A nanobody against an expansin-like EG45 domain

A surface that mixes aliphatic side chains with carboxylates, amides and exposed backbone poses a double problem. A binder must cover the nonpolar groups while supplying partners for the polar groups that it deprives of water. The site studied here, formed by strands and loops of an expansin-like EG45 domain-containing protein from Pentapetalae, was of this kind. All the structures and outcomes described were predicted by computation, and none was measured in an experiment.

Target sequence: MSKPSSLHLLPWLPTFFLFAHLFHASLADLGTASQYSPPYTPTECYGSDATQFPSSNFFAAAGEGIWDNGAACGRQYLISCINSILPRACKHGETIQIKIVDRAQTALSKPIKEGTTMVLSNAALAAIADPNAPSLNIDFRQV

Starting nanobody: DVQLVESGGGLVQPGGSLRLSCAASESIFNNNNMAWYRQGPGEQRELVAVISSRGSTYYADSVKGRFTISRDNAKNMVYLLMSNLRPEDTAVYYCNRISGGPWGQGTQVTVSS

Predicted starting complex, target first:
């Protein structure tokens, strides 16, 4: 079998346990995404402060399933497109990192499809899919 | 280490069955959603089936009800049981994590009478 998956084999468990937490990757999960268009401010996370938006323009508004009572603000995810109702919409193998800047429920601009796990900026969606896709199934993982 | 090794392909008649296997390295497999893709002659690679890190599954409409994806987390293995095969299922089949990375060589499935 493979090497031990547990890091508790070491006698310095308290210190090693702290470092082991720093090395654990989060689980990738399945979700959905739609997109929204400008205006992107004001946001529930940052109000009118657009300096909080990543320079990549890869940002999103959190759906209620990941909003986490506002703790979602500033969280970053690696996301990839699985498929869409638009045939062949995904750019398979493309992965981007997005930052949560808003709550989808209260965002000024409404998404093409409501109720998704997250709502991507136009730039973020276009990086992983056909920009005409109304929604995507996505792979996502917090980083 | 070995990245991805697909196996189990072959020549079958229409209506036949095959079981594909994928051995993945820990870095590709652990905590990732895994998928099978296929690429037919002159076509782009397309998604066939997904199995999440938690075991949830999704299938392309063209294979729903005929194919079953599964995973063995202890062995870092992903499987695709293909039943009631049709000529249009002819392709090279690849596995990978959804987020991408290096591809294996794939395994050829050919369905012809």
């Amino acid at each position: 079998m493979s090497k031990p998956s547990s890091l508790h084999l070491l006698p310095w468990l308290p210190t090693f346990f702290l470092f082991a937490h720093l090395f654990h990757a989060s689980l990738a999960d399945l979700g959905t995404a739609s997109q929204y268009s400008p205006p992107y401010t004001p946001t529930e996370c940052y109000g009118s402060d657009a300096t909080q938006f990543p320079s990549s323009n890869f940002f999103a508004a959190a759906g209620e399933g990941i909003w986490d009572n506002g703790a979602a603000c500033g969280r970053q995810y690696l996301i990839s497109c699985i498929n869409s109702i638009l045939p062949r919409a995904c750019k398979h193998g493309e992965t981007i990192q997005i930052k949560i800047v808003d709550r989808a429920q209260t965002a000024l601009s409404k998404p093409i499809k409501e109720g998704t796990t997250m709502v991507l900026s136009n730039a973020a969606l276009a990086a992983i899919a056909d920009p005409n896709a109304p929604s995507l199934n996505i792979d996502f993982r917090q980083v | 280490d070995v990245q991805l090794v697909e196996s189990g392909g072959g020549l079958v008649q229409p209506g036949g069955s095959l079981r594909l296997s994928c051995a993945a390295s820990e870095s590709i497999f652990n905590n990732n959603n895994m998928a099978w893709y296929r690429q037919g002659p002159g076509e782009q690679r397309e998604l066939v089936a997904v199995i999440s890190s938690r075991g949830s599954t999704y299938y392309a409409d063209s294979v729903k009800g005929r194919f079953t994806i599964s995973r063995d987390n202890a062995k870092n293995m992903v499987y695709l049981l293909m039943s009631n095969l049709r000529p249009e299922d002819t392709a090279v089949y690849y596995c990978n994590r959804i987020s991408g990375g290096p591809w294996g060589q794939g395994t050829q499935v050919t369905v012809s009478s």

In the starting complex, CDR1 lay along target L27 to L30 and hydrogen-bonded to target D139 and R141. CDR2 met target A28, D29, L30 and N83, while the binder's L47 (framework) and I98 (CDR3) both rested against target I82. Each step introduced mutations into the best design so far, called the incumbent. Mutations always refer to the binder.

The first step, S52A with S53R in CDR2, ranked far higher than the start. Alanine kept the serine's contact with target L30, offering the leucine a wholly nonpolar neighbour. Arginine preserved a hydrogen bond to the backbone of target A28, and added packing against target L27 and a salt bridge to target D29. Either mutation could have supplied the gain, and both were carried forward.

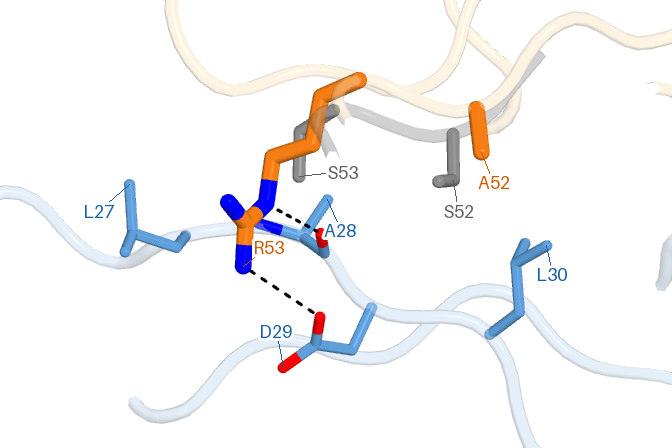
S52A and S53R, with old side chains in gray, new ones in orange, and target L27, A28, D29 and L30 in blue. Throughout, dashed lines are the polar contacts of just the one model drawn; the text counts only contacts that most of the models share.

With R53K and I98V, the modelled interface deteriorated sharply. Lysine still touched target L27 but, despite its charge, reproduced neither the salt bridge nor the backbone hydrogen bond. In CDR3, the shorter valine stayed against target D139 and lost target I82. Both conservative mutations thus removed contacts, and the incumbent stood.

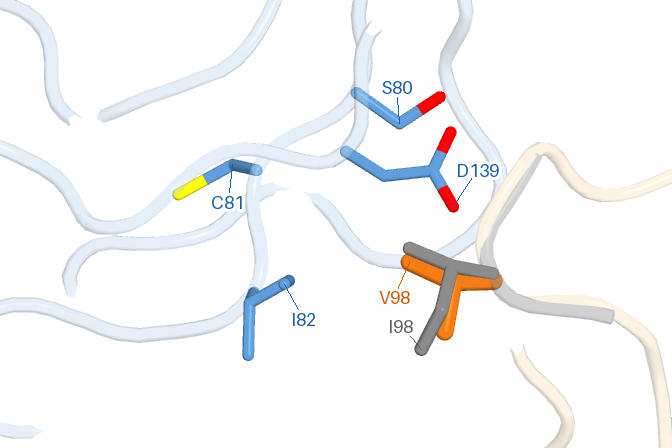
I98V beside target S80, C81, I82 and D139.

N33R in CDR1, combined with the reversion R53S, gave a much poorer predicted binder. Binder N33 had lain against target L30 and hydrogen-bonded to target D139, and R53 had paired with target D29. The variant could not be placed reliably, so its contacts were unknown. Although arginine complements aspartate in charge, it may have been too long for the asparagine's space.

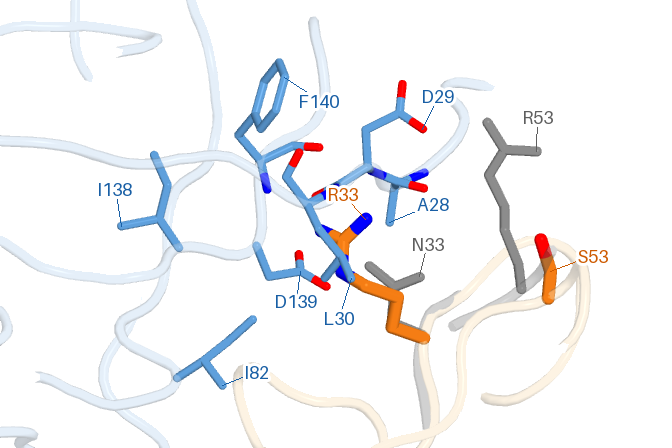
N33R and R53S laid onto the incumbent's pose, with target A28, D29, L30, I82, I138, D139 and F140.

R53D with S99T was far inferior by the score and yielded no dependable pose. Aspartate put a negative charge where arginine had faced target D29, making repulsion plausible. In CDR3, threonine added a branch to a residue whose backbone had bonded to target T95. Their effects could not be separated.

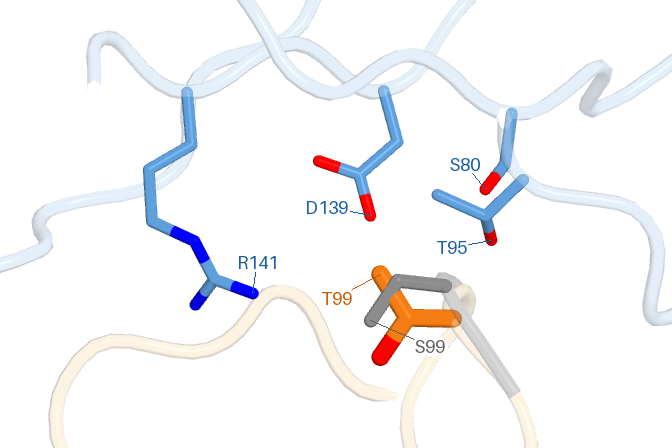
S99T near target S80, T95, D139 and R141.

The next step, R53W with R54N, ranked far lower. Binder R54 had only grazed target D29, whereas R53 had engaged target L27, A28 and D29. The pair removed both positive charges near that aspartate and introduced a bulky ring, but the resulting pose was too uncertain to show what mattered.

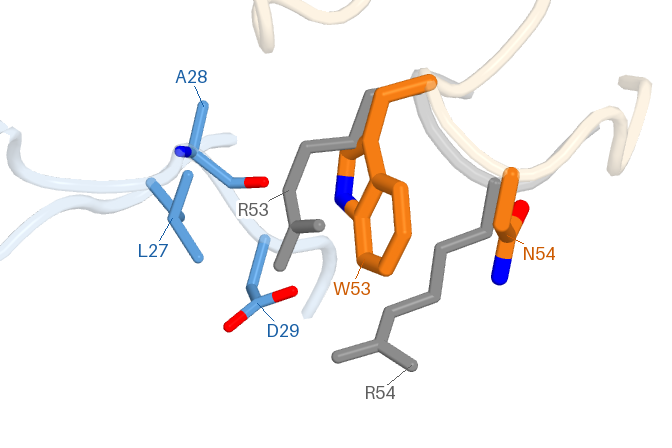
R53W and R54N laid onto the incumbent's pose, with target L27, A28 and D29.

When N31G and Y58L were introduced, the modelled interface improved. In CDR1, glycine gave up packing against target L27 but retained the main-chain hydrogen bond with target A28, which needs no side chain. In CDR2, leucine exchanged the tyrosine's packing and hydrogen bond at target N83 for contact with target N137. These contacts did not readily explain the gain. Both mutations entered the incumbent.

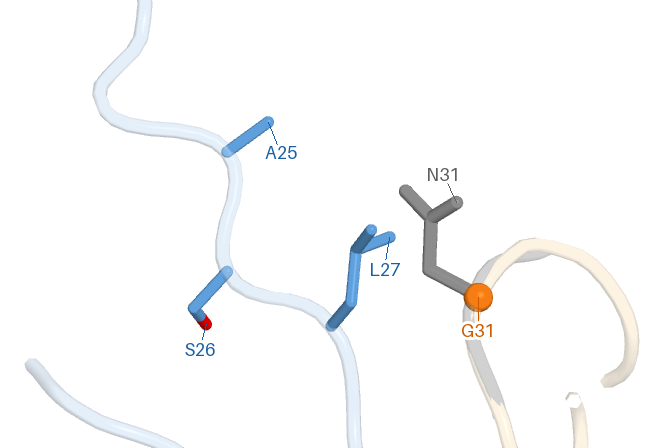
N31G alongside target A25, S26 and L27.

R53P, made alone, produced a better predicted binder and was retained. Proline kept the contact with target L27 while giving up the bond to target A28 and the salt bridge to target D29, so neither was indispensable. Elsewhere, the backbone of binder G31 bonded to target R141, binder N33 settled against target D29, and binder V50 met target L30, although contacts with target H92 and T95 were lost. Proline restricts the backbone and may have favored a loop shape that seated its neighbours better.

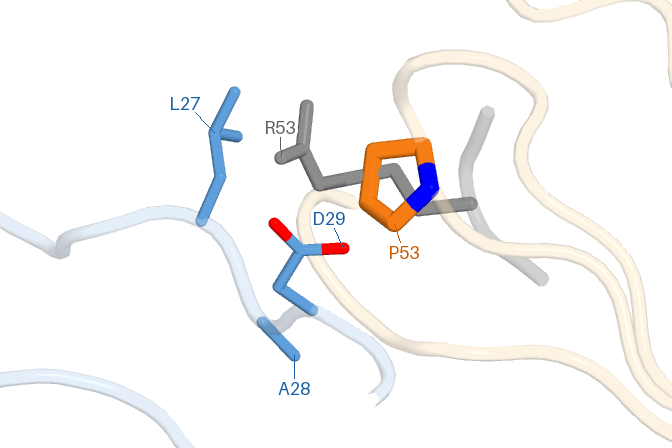
R53P next to target L27, A28 and D29.

N33S with the reversion L58Y ranked lower than this new incumbent. Serine maintained the hydrogen bond to target D139, but lost the asparagine's packing across target A28, D29 and L30 and its bond to the D29 backbone. Tyrosine recovered its bond to target N83 and lay against target I82 and N83. The restored contacts did not make the combination competitive.

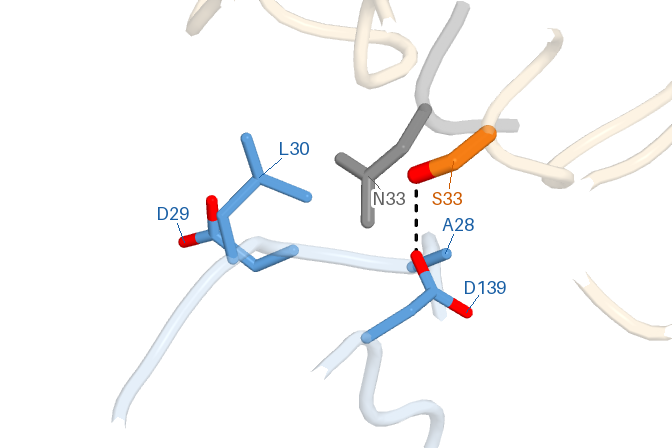
N33S with target A28, D29, L30 and D139.

G31E left the ranking essentially unchanged, and glycine was kept. Glutamate added packing against target L27 and preserved the main-chain bond with target A28, while the backbone bond to target R141 disappeared, as did a bond from binder S99 to target S80. The position apparently had room for a side chain without profiting from this one.

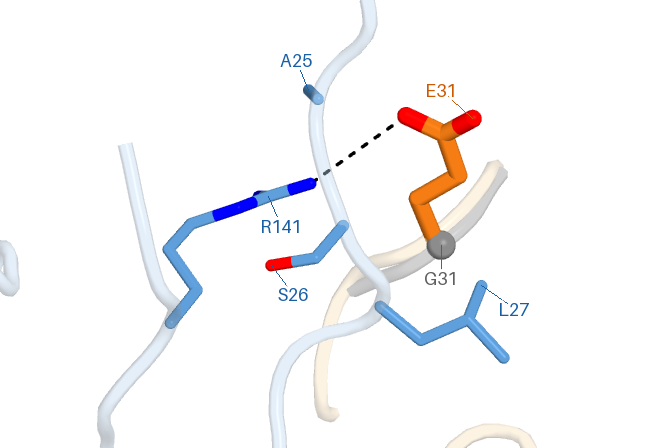
G31E among target A25, S26, L27 and R141.

S56N with I98V was about level with the incumbent and was not adopted. At binder position 56 in CDR2, asparagine merely brushed target D29 and L30, as serine had. Valine this time reached both target I82 and D139. Its tolerance here hinted that lysine had been the larger liability in the earlier R53K and I98V pair, though the surrounding design had since changed.

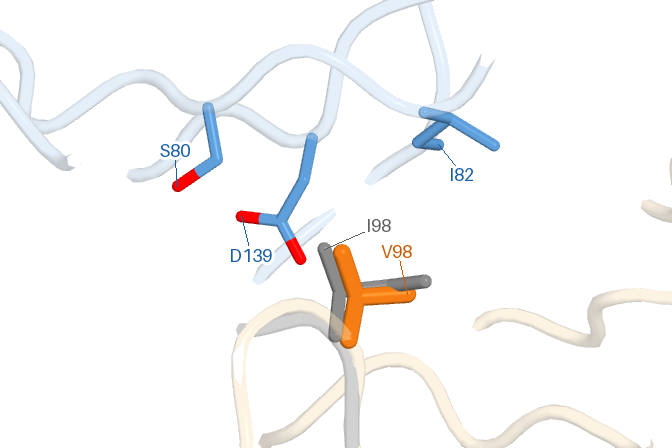
I98V facing target S80, I82 and D139.

N33K and S56W together made a far poorer predicted binder, with no trustworthy placement on the target. Lysine replaced a compact amide that had bonded to target D139 and the D29 backbone, and tryptophan replaced a serine at the fringe of the interface. Crowding at either position was a possible cause.

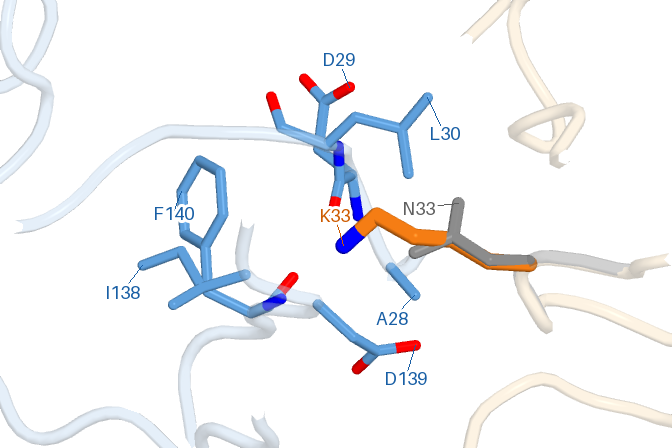
N33K laid onto the incumbent's pose, with target A28, D29, L30, I138, D139 and F140.

A52Y with L58H ranked far below the incumbent. The alanine had fitted against target L30 and the leucine against target N137, but no reliable arrangement emerged for their replacements. A phenolic ring may not have fitted where a methyl group had sufficed, although the histidine could also have contributed.

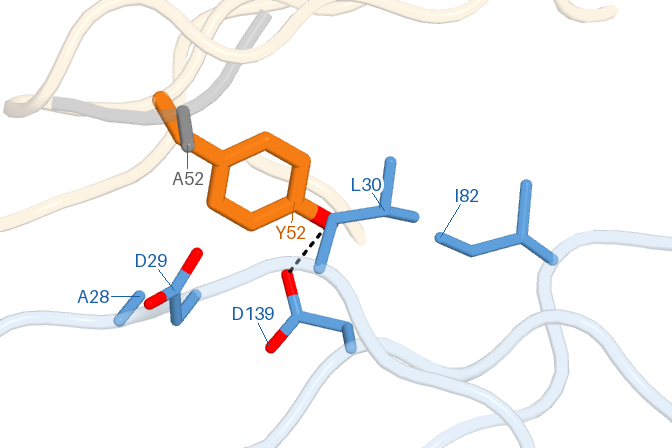
A52Y with target A28, D29, L30, I82 and D139.

On the single mutation N33G, the modelled interface deteriorated greatly. Glycine made only glancing contact with target A28 and D139. The hydrogen bonds to target D139 and the D29 backbone were gone, along with the close packing. This step isolated the importance of the asparagine, whose amide probably served to satisfy polar target groups as it covered them.

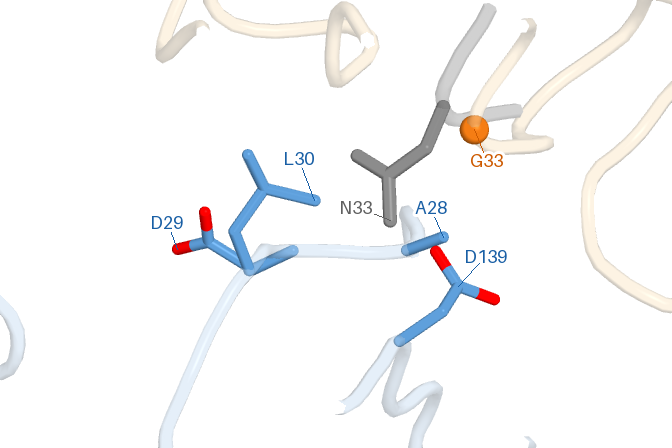
N33G opposite target A28, D29, L30 and D139.

P53Y with L58V proved markedly inferior by the score. Tyrosine touched target L27 as proline had, but binder N33 lost its packing against target D29, and binder R54 drew away from target L27. Valine lost the leucine's contact with target N137 and scarcely reached target N83. A freer CDR2 loop, a shorter side chain at position 58, or both could have been responsible.

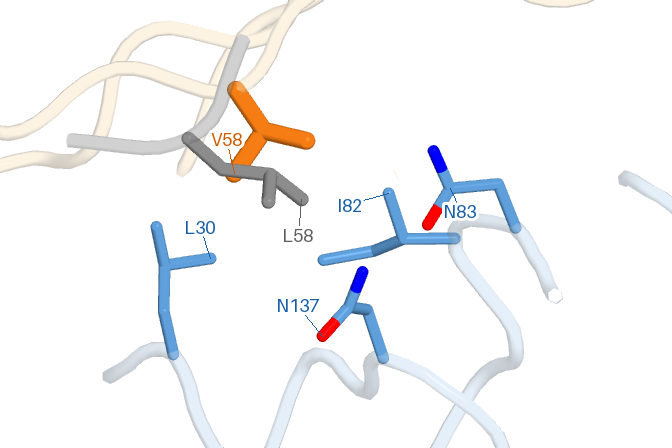
L58V near target L30, I82, N83 and N137.

N33S with S99N ranked about equal to the incumbent, which stayed in place. Serine at position 33 again kept only the bond to target D139. Asparagine at position 99 preserved the bond to target S80 and the packing against target G93, and added hydrogen bonds to target T95 and the backbone of target G93 and E94. This richer CDR3 network may have offset a loss in CDR1, but neither mutation was tested alone.

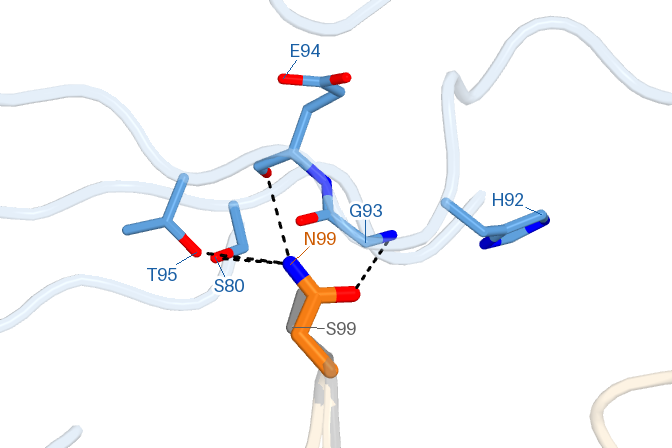
S99N beside target S80, H92, G93, E94 and T95.

A much poorer predicted binder resulted from N33Y with R54M. The mutations replaced the asparagine that bonded to target D29 and D139 and an arginine that by now leaned on target L27. No convincing pose was found. As with arginine and lysine, excess bulk at position 33 was a reasonable suspicion, though each had come with a second mutation.

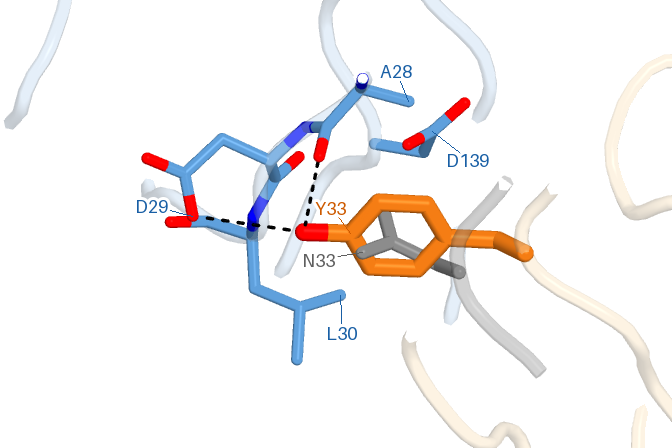
N33Y with target A28, D29, L30 and D139.

G31Q with N33T was inferior by the score. Glutamine lay against target A25 and L27 and kept the main-chain bond with target A28, but not that to target R141. Threonine, like serine, retained only the bond to target D139. A short hydroxyl side chain seemed able to do just part of the asparagine's work.

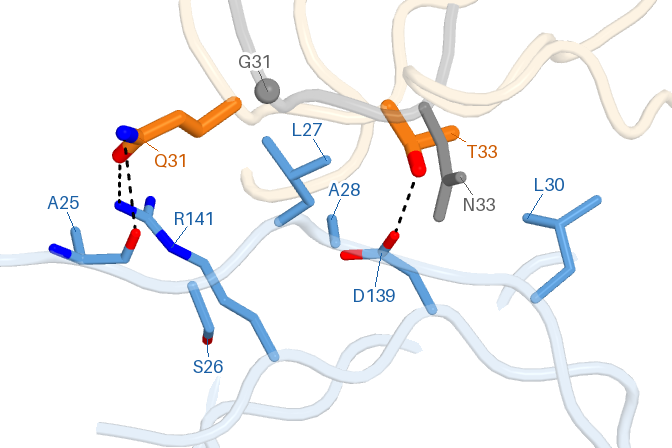
G31Q and N33T with target A25, S26, L27, A28, L30, D139 and R141.

G31L with I98D ranked far lower, and the nanobody adopted a different pose. Leucine met target L78 in place of the glycine's bonds to target A28 and R141. Aspartate left the isoleucine's partners, target I82 and D139, and hydrogen-bonded to target S55 and S56. A carboxylate would be poorly suited to lie between a hydrocarbon and another carboxylate, which may have encouraged the move.

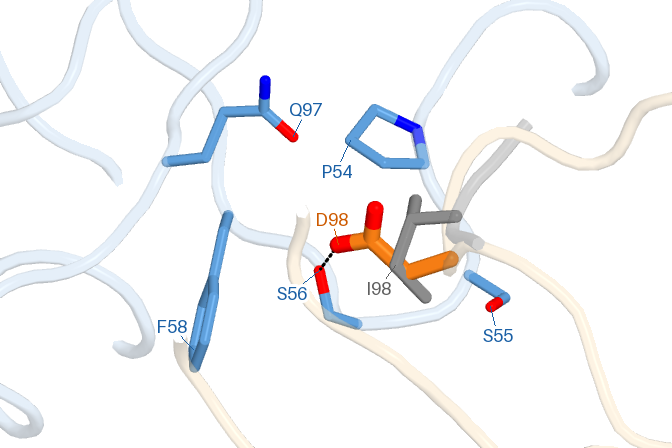
I98D, with the incumbent laid onto the variant's pose, near target P54, S55, S56, F58 and Q97.

The best design overall was the incumbent established by R53P. It differed from the start by N31G, S52A, S53P and Y58L, ranked far higher, and had a confidently predicted interface.

Final nanobody: DVQLVESGGGLVQPGGSLRLSCAASESIFNGNNMAWYRQGPGEQRELVAVIAPRGSTLYADSVKGRFTISRDNAKNMVYLLMSNLRPEDTAVYYCNRISGGPWGQGTQVTVSS

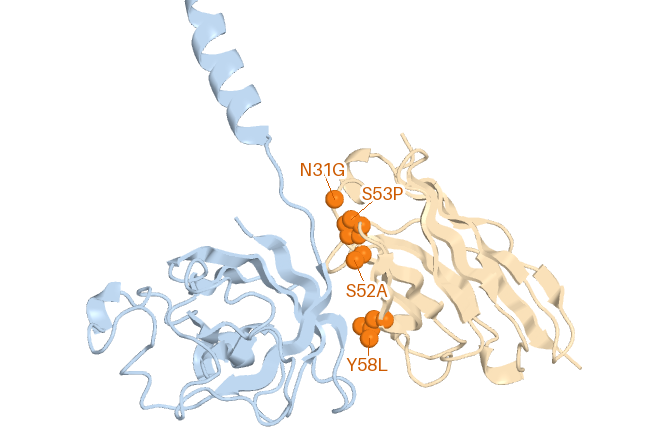
The whole final complex, with the target in pale blue, the binder in pale orange, and the side chains that differ from the start as orange spheres.

For this target, the predictions favored a compact polar contact in CDR1 flanked by nonpolar side chains of modest size. The clearest preference was for asparagine at binder position 33, bonding to target D139 and the D29 backbone while covering target A28 to L30. Beside it, binder N32 bonded to target R141, and position 31 held target A28 through its main chain, with glycine and glutamate about equally acceptable. The favored CDR2 had alanine at 52 against target L30, proline at 53 against target L27, and leucine at 58 against target N137, although only the proline's benefit was isolated. Binder L47 and V50 added nonpolar packing but were never varied. In CDR3, position 98 suited isoleucine, or in one setting valine, against target I82 and D139, and position 99 accommodated a small hydrogen-bonding residue near target S80.

The predictions argued against removing the side chain at binder position 33. With less certainty, because the mutations came in pairs, they also disfavored shortening or enlarging it, placing aromatic rings at 52, 53 or 56, and putting aspartate at 53 or 98 near the target's own carboxylates. Close fit and hydrogen bonding appeared to matter more than opposing charge, and the best predicted interface had no salt bridge at all.